The target is a subunit of the KEOPS complex from Nitrososphaerota, or possibly one domain of that subunit. The binding site is mostly helical, mixing charged and hydrophobic side chains, with a few loop residues alongside.

Target sequence: MHNYLKYKTISNKLVMKKNIEIDISIKFRKKSTAVIIAKSLDPDNKDFPEGLTMNQSVNNNVLEIKFKSNNVVETLLNTVDEVLAMIDMTSKTLEKVE

Starting nanobody (VHH): QVQLVESGGGLVQAGGSLRLSCTASGRTSSIKLMAWFRQAPGKEREFLATVSSNGIPLYYMDSVKGRFTISRDKGKNTVYLQMDSLKPEDTAVYYCTAKLGGFFGGIYWGQGTQVTVSS

In silico complex, binder last:
């Protein structure tokens, strides 16, 4: 679609499993889609694994997501995968044309 | 290939309840997420709720939080939407969706079921 995904990892390899940061930037066709998806990802509505946080913001039609983790990498990646799957399903369903 | 069939829609008076069902068939073992959306006449499609493959609700939109409950039978790929305290504003076509595993996994939609809430 017109969504693109950009990974930026700020990793502290000298501090193993403690400080991993993933920045994700997604551009939607419509600003309204970005806003709706940000609401569906409100961190206050989600139970994240211990040591993992997510923040999001919307700038125009771009959704910015930052994950921070001091947990094991597998837990972080599973969480990111679930969030991305939810974004993909929701955005494509909202933009589906009959 | 996944097919989704919604059922349970109908006419109900305000304050009443309905339970919608959505059954997935086909290659259902890779379904990662299922969700409900709705669209009222003249309005944009609205996201309502999402449930994980483990049956754990992941999110409810504020407009339905506390009134609607999404659930899923583990192993049967049926998702439900229990709708309580219905209001005329809930009148819409309700759609079930499913997302297959992986970012590039397919997304499937049902045909929708009409819910009409009268005063």

Numbering runs sequentially along each chain and follows no antibody scheme. All structures and binding effects described here are computed rather than measured. Each step mutates the nanobody and is compared with the baseline, the best design up to that point.

## Step 1: Positions 33, 58, 97 and 105

Mutating leucine 33 to valine, leucine 58 to proline, threonine 97 to glycine and glycine 105 to glutamate is predicted to weaken binding greatly. No reliable pose emerges. In the baseline, Leu33 of CDR1 rests against the target's Ala85, Met86 and Met89, while the other three only graze the surface. Valine may fall short of that hydrophobic patch, and Glu105 could be repelled by the target's Asp88, but the effects cannot be separated.

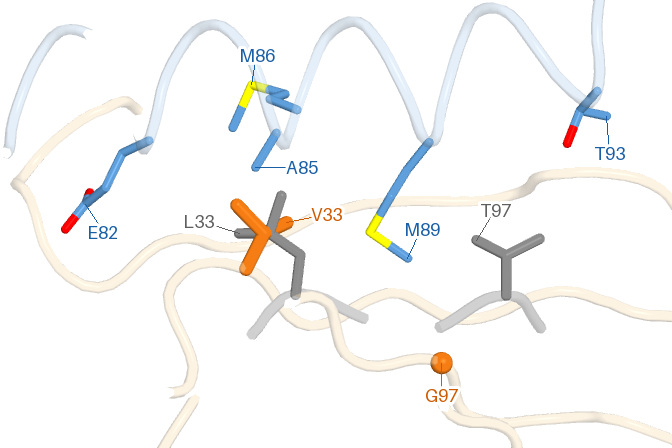
Leucine 33 to valine and threonine 97 to glycine near the target's Ala85, Met86, Met89 and Thr93, with old side chains gray, new ones orange and target residues blue. Throughout, dashed lines are the polar contacts of just the one model drawn; some don't hold up in repeat predictions, and the text doesn't count them.

## Step 2: Aspartate at 107

With isoleucine 107 to aspartate, predicted binding is sharply reduced, and the complex cannot be modelled with confidence. Ile107, in CDR3, lies against the target's Asp88, Met89 and Lys92. Aspartate probably sacrifices hydrophobic contact while bringing a like charge toward Asp88.

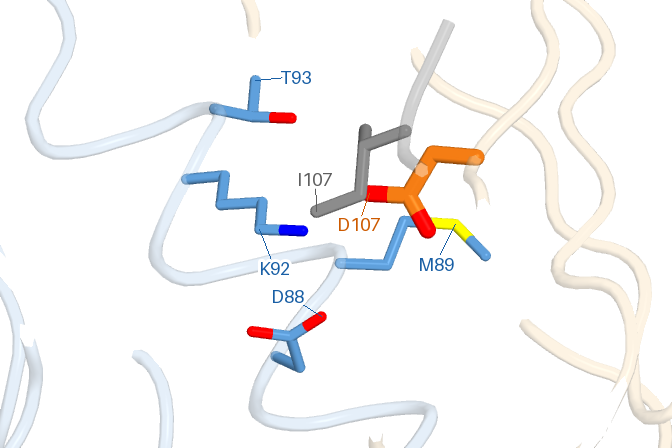
Isoleucine 107 to aspartate beside the target's Asp88, Met89 and Lys92.

## Step 3: Lysine at 107

Isoleucine 107 to lysine is predicted to weaken binding severely, again leaving the pose uncertain. Since both charges fare badly, the likelier explanation is that this position needs a nonpolar side chain against the target's Met89.

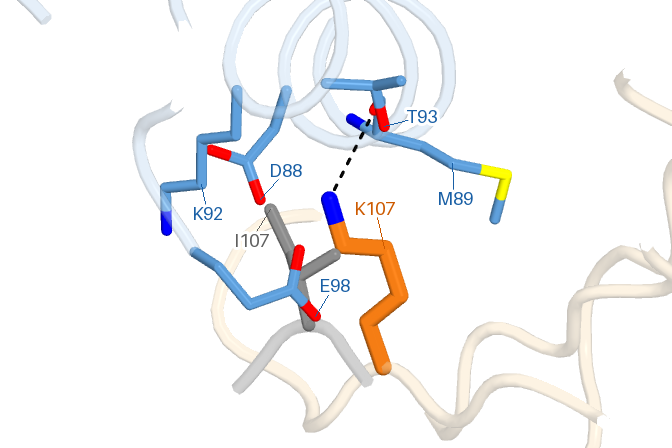
Isoleucine 107 to lysine beside the target's Asp88, Met89 and Lys92.

## Step 4: CDR2 and CDR3 together

Combining serine 52 to aspartate, leucine 58 to arginine, glycine 102 to alanine and glycine 105 to threonine reduces predicted binding. Arg58 gains a hydrogen bond to the target's Asn45 backbone, and the Ala102 backbone bonds to the target's Asp81. However, Asp52 now sits near the target's Glu82 and Arg58 near its Lys46, both like-charge pairings. The nanobody's Lys32 also loses its packing. These costs may outweigh the gains.

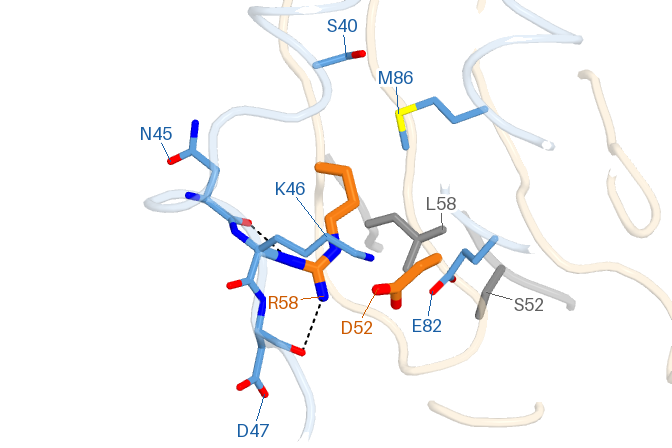
Leucine 58 to arginine and serine 52 to aspartate, with the target's Asn45, Lys46, Glu82 and Met86.

## Step 5: Glycine at 35

Alanine 35 to glycine is predicted to strengthen binding, and this design becomes the baseline. The CDR1 methyl group that touched the target's Met89 is gone, and the framework's Phe47 now meets that methionine, perhaps because there is more room. The framework's Phe37 loses contact with the target's Thr90 and Leu94, though, so the contacts only partly explain the gain.

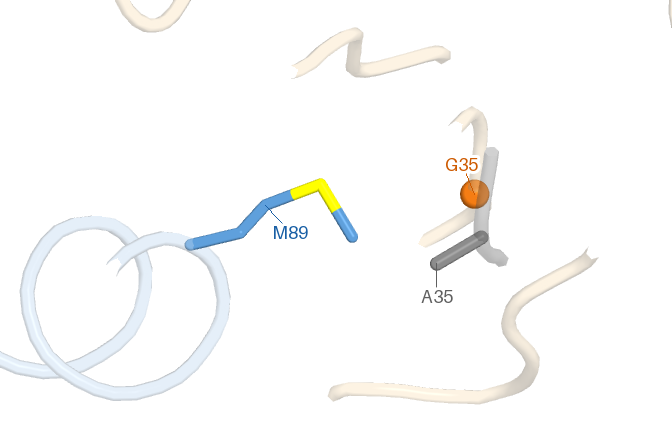
Alanine 35 to glycine next to the target's Met89.

## Step 6: Positions 59, 99, 102 and 103

Predicted binding is greatly reduced by tyrosine 59 to histidine, lysine 99 to arginine, glycine 102 to tyrosine and phenylalanine 103 to threonine. The variant has no dependable pose. In the baseline, Tyr59 touches the target's Ser40, Lys99 forms a salt bridge with its Asp88, and Phe103 covers its Leu84 and Asp88. Disturbing any of these, or crowding position 102, could be responsible.

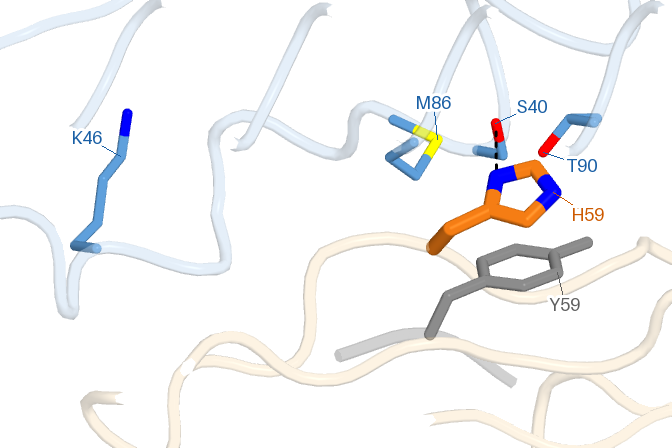
Tyrosine 59 to histidine near the target's Ser40, Lys46 and Met86.

## Step 7: Tryptophan at 102

Glycine 102 to tryptophan is predicted to weaken binding. Where the CDR3 glycine only brushed the helix, tryptophan reaches the target's Leu84 and makes a backbone hydrogen bond to its Asp81. But the nanobody shifts, and the framework's Arg45 loses its hydrogen bonds to the backbone of the target's Thr93 and Lys96. Extra bulk at one end of the interface seems to cost contacts at the other.

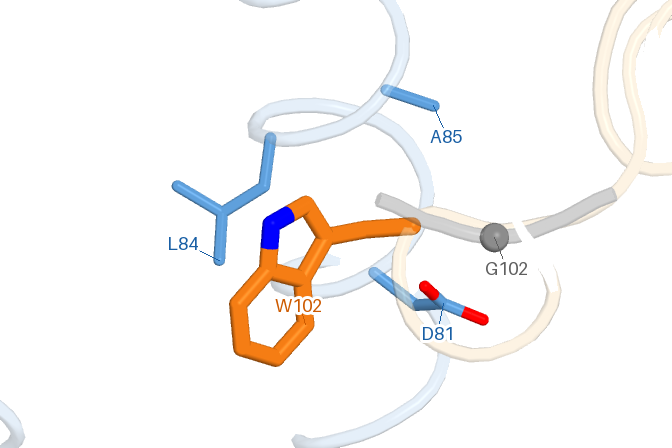
Glycine 102 to tryptophan beside the target's Asp81, Leu84 and Ala85.

## Step 8: Arginine at 32

Lysine 32 to arginine improves predicted binding and is carried forward. The CDR1 lysine paired with the target's Asp81 alone, whereas arginine forms salt bridges with both Asp81 and Glu82. Its broad guanidinium group appears well suited to spanning neighboring carboxylates. The gain comes even though the nanobody's Phe103 loses its target contacts.

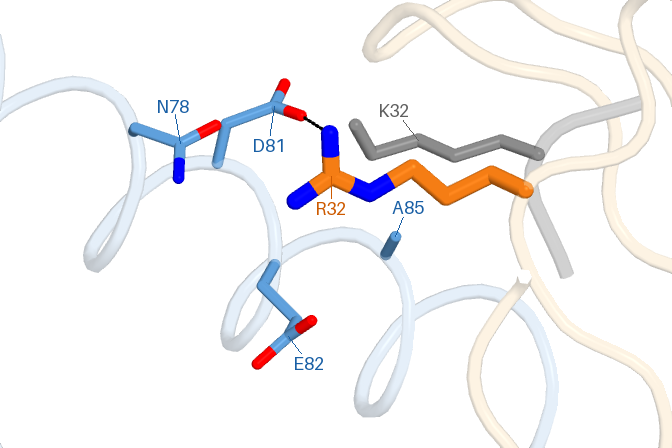
Lysine 32 to arginine with the target's Asn78, Asp81 and Glu82.

## Step 9: CDR1 and CDR3 together

Arginine 32 to lysine, leucine 33 to tyrosine, glycine 102 to histidine and phenylalanine 103 to tyrosine together are predicted to weaken binding markedly. No convincing pose is found. The set undoes the previous gain and may force a ring into Leu33's place against the target's Met86 and Met89, though no single mutation can be blamed.

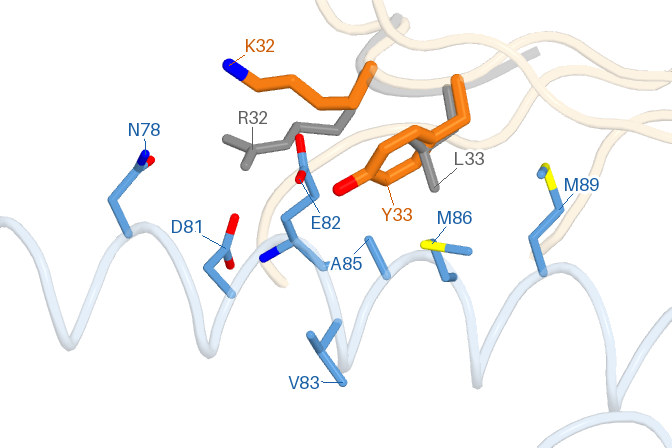
Leucine 33 to tyrosine and arginine 32 to lysine, overlaid on the baseline pose near the target's Asp81, Glu82, Met86 and Met89.

## Step 10: Glycine at 100

After leucine 100 to glycine, predicted binding is essentially unchanged, so the baseline stays. This CDR3 leucine has no persistent target contact, and glycine only skims the target's Ala85. The nanobody's Gly102 gains backbone hydrogen bonds to the target's Asp81 and Ala85, while its Ile107 loses contact with the target's Asp88, apparently an even trade.

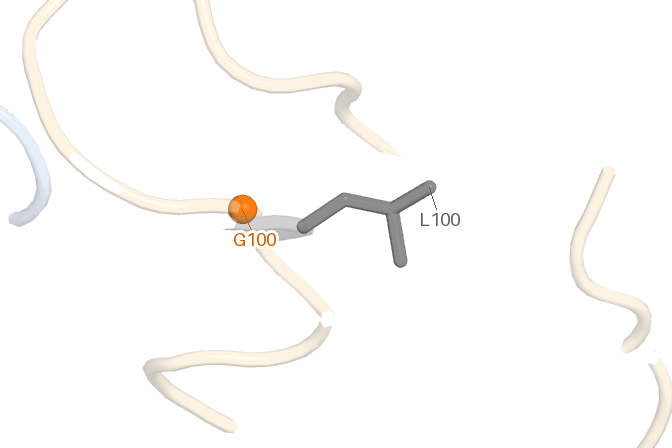
Leucine 100 to glycine, with no target residue near enough to draw.

## Step 11: Histidine at 97

Threonine 97 to histidine is predicted to weaken binding substantially. In the baseline this CDR3 threonine sits against the target's Met89. With histidine the pose moves, leaving the ring only faintly in touch with the target's Leu77. The space beside Met89 is probably too tight for a ring.

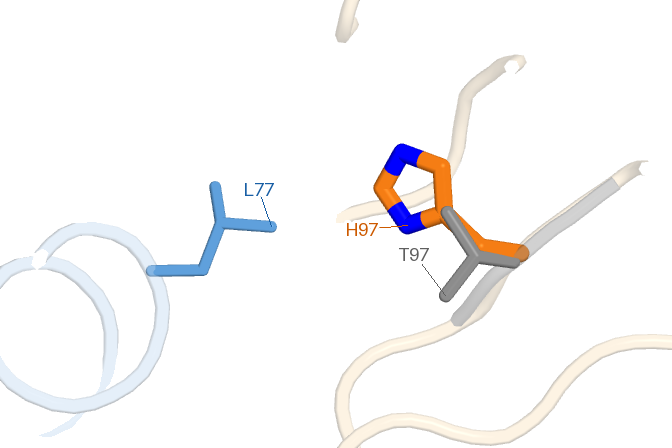
Threonine 97 to histidine near the target's Leu77, with the old nanobody overlaid on the new pose.

## Step 12: Positions 58, 59, 98 and 107

Predicted binding is much reduced with leucine 58 to aspartate, tyrosine 59 to isoleucine, alanine 98 to leucine and isoleucine 107 to tryptophan. The placement becomes unreliable. Leu58 lies against the target's Glu82 and Met86, an unpromising spot for an acid, and the larger residues at 98 and 107 may crowd the target's Met89. Either could contribute.

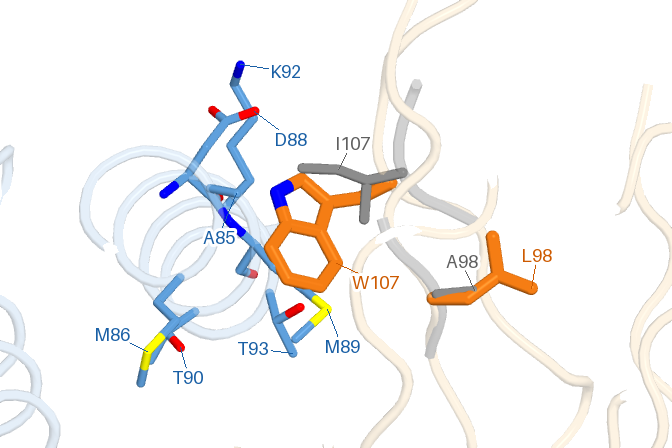
Isoleucine 107 to tryptophan and alanine 98 to leucine, overlaid on the baseline pose near the target's Asp88, Met89 and Lys92.

## Step 13: Proline at 59

Tyrosine 59 to proline is predicted to weaken binding considerably. The CDR2 tyrosine touches the target's Lys39 and Ser40, while proline touches Ser40 and Asn45. Next door, the nanobody's Leu58 loses its backbone hydrogen bond to the target's Lys46 and its contact with Glu82. Proline likely distorts the local backbone as well as removing the aromatic surface.

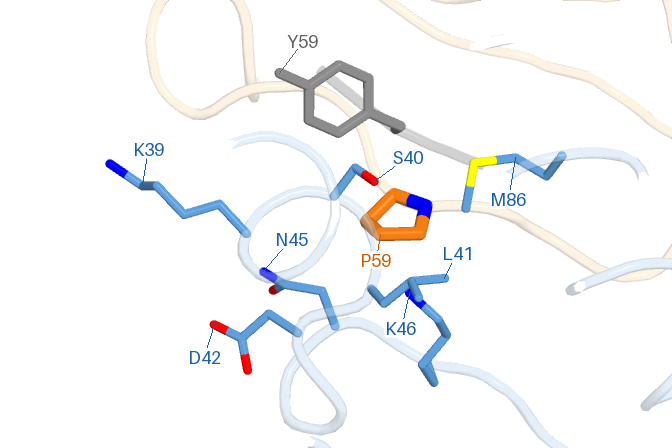
Tyrosine 59 to proline among the target's Lys39, Ser40, Asn45 and Lys46.

## Step 14: All three CDRs

Leucine 33 to alanine, serine 52 to asparagine, leucine 58 to phenylalanine and phenylalanine 103 to tyrosine bring a large reduction in predicted binding. Ala33 still touches the target's Met89 but no longer its Ala85 or Met86. Phe58 reaches the target's Leu41, but the backbone bond to its Lys46 is lost. Although Asn52 now meets the target's Glu82, the nanobody's Arg32 loses its salt bridge there. The losses plausibly add up.

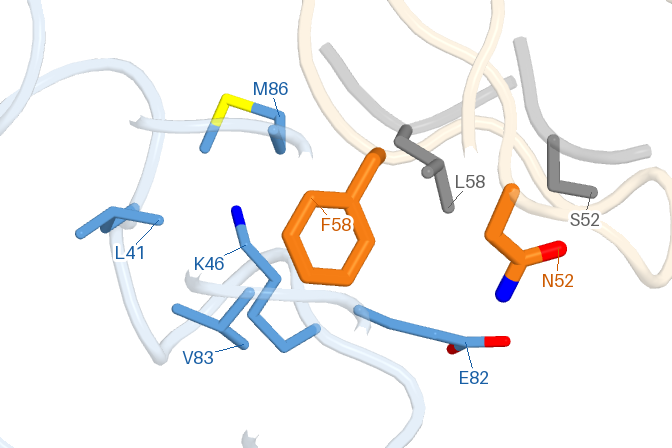
Leucine 58 to phenylalanine and serine 52 to asparagine, with the target's Leu41, Lys46, Glu82 and Met86.

## Step 15: Positions 32, 33, 97 and 102

The combination of arginine 32 to glycine, leucine 33 to proline, threonine 97 to serine and glycine 102 to histidine is predicted to weaken binding drastically. It yields no trustworthy pose. A likely cause is that CDR1 gives up both the arginine that pairs with the target's Asp81 and Glu82 and the leucine that covers its methionines, though the other mutations may matter too.

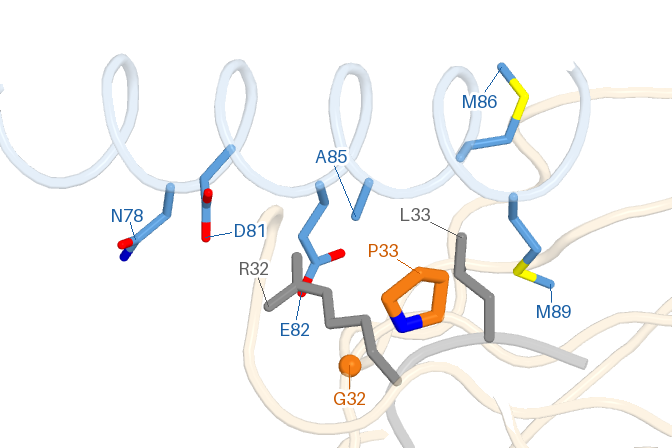
Leucine 33 to proline and arginine 32 to glycine near the target's Asp81, Glu82, Met86 and Met89.

## Step 16: Positions 35, 52, 53 and 100

With glycine 35 to alanine, serine 52 to asparagine, serine 53 to arginine and leucine 100 to glycine, predicted binding is improved, and all four enter the baseline. Asn52 donates a hydrogen bond to the target's Glu82, which serine only grazed. Ala35 regains contact with the target's Met89, and the framework's Phe37 with its Leu94. Arg53 makes no lasting contact, and Gly100 was neutral by itself. No one mutation can take the credit, and the preference at position 35 may depend on context.

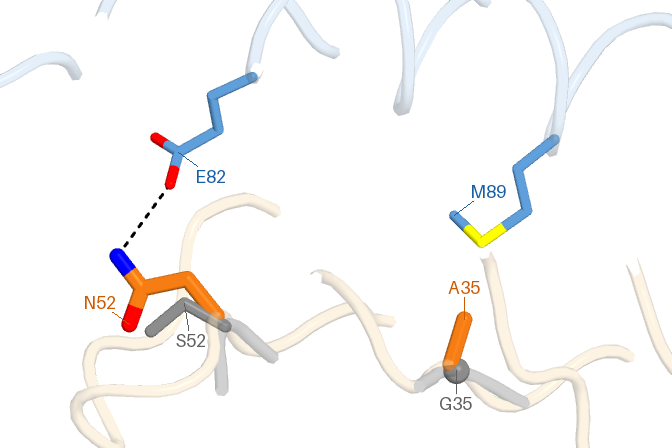
Glycine 35 to alanine and serine 52 to asparagine, with the target's Met89 and Glu82.

## Step 17: Phenylalanine at 99

Lysine 99 to phenylalanine is predicted to weaken binding heavily, with no credible pose remaining. The CDR3 lysine lays its aliphatic stem along the target's Ala85 and Met89 and pairs its charge with Asp88. A rigid, uncharged ring cannot make that salt bridge and may fit poorly.

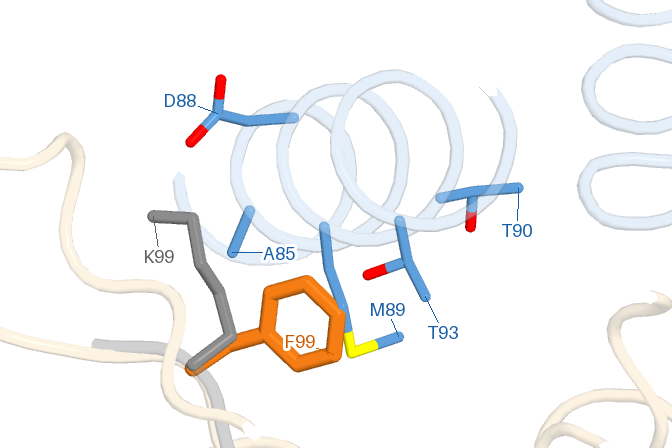
Lysine 99 to phenylalanine, overlaid on the baseline pose beside the target's Ala85, Asp88 and Met89.

## Step 18: Tyrosine at 97

For threonine 97 to tyrosine, predicted binding is steeply reduced and the pose is unresolved. Like histidine before it, tyrosine is probably too bulky for threonine's place against the target's Met89.

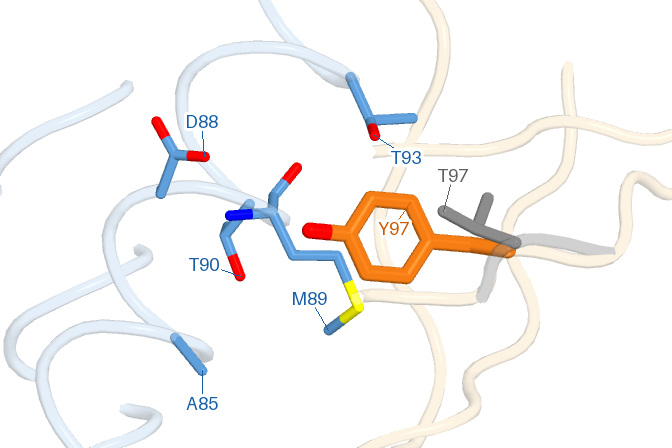
Threonine 97 to tyrosine, overlaid on the baseline pose near the target's Met89 and Thr93.

## What the target wants

The best design comes from step 16. It has a confidently modelled interface and is predicted to bind far better than the start. It carries lysine 32 to arginine, serine 52 to asparagine, serine 53 to arginine and leucine 100 to glycine, with position 35 back at alanine.

Final nanobody: QVQLVESGGGLVQAGGSLRLSCTASGRTSSIRLMAWFRQAPGKEREFLATVNRNGIPLYYMDSVKGRFTISRDKGKNTVYLQMDSLKPEDTAVYYCTAKGGGFFGGIYWGQGTQVTVSS

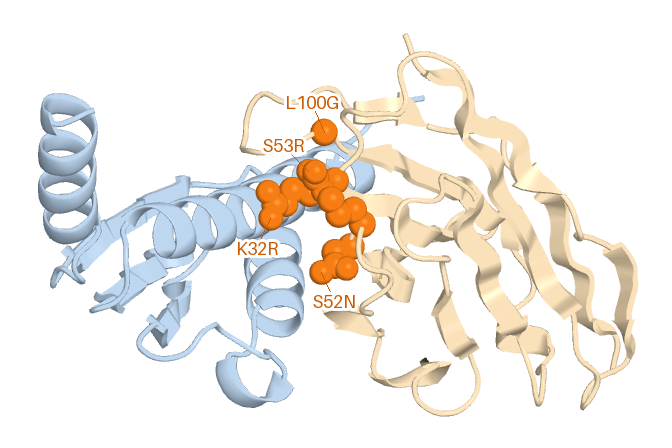
The final complex, with the target pale blue, the nanobody pale orange and side chains that differ from the start as orange spheres.

The predictions favor a close nonpolar fit around the target's Met86 and Met89, provided by the nanobody's Leu33, Phe47, Leu58 and Ile107, with small residues at 35 and 97. The target's acidic residues suit positive charges and hydrogen-bond donors: Arg32 for Asp81 and Glu82, Lys99 for Asp88, and possibly Asn52 for Glu82. On the flanks, the nanobody's Tyr59 meets the target's Lys39 and Ser40, and its Gly102 backbone bonds to the helix. The framework's Phe37, Arg45 and Trp109 hold the target around Thr93.

The predictions disfavor either charge at 107, rings at 97 or 99, tryptophan at 102 and proline at 59. Less certainly, since the evidence comes from combined mutations, they also argue against replacing Leu33 or placing like charges beside the target's Glu82 and Lys46.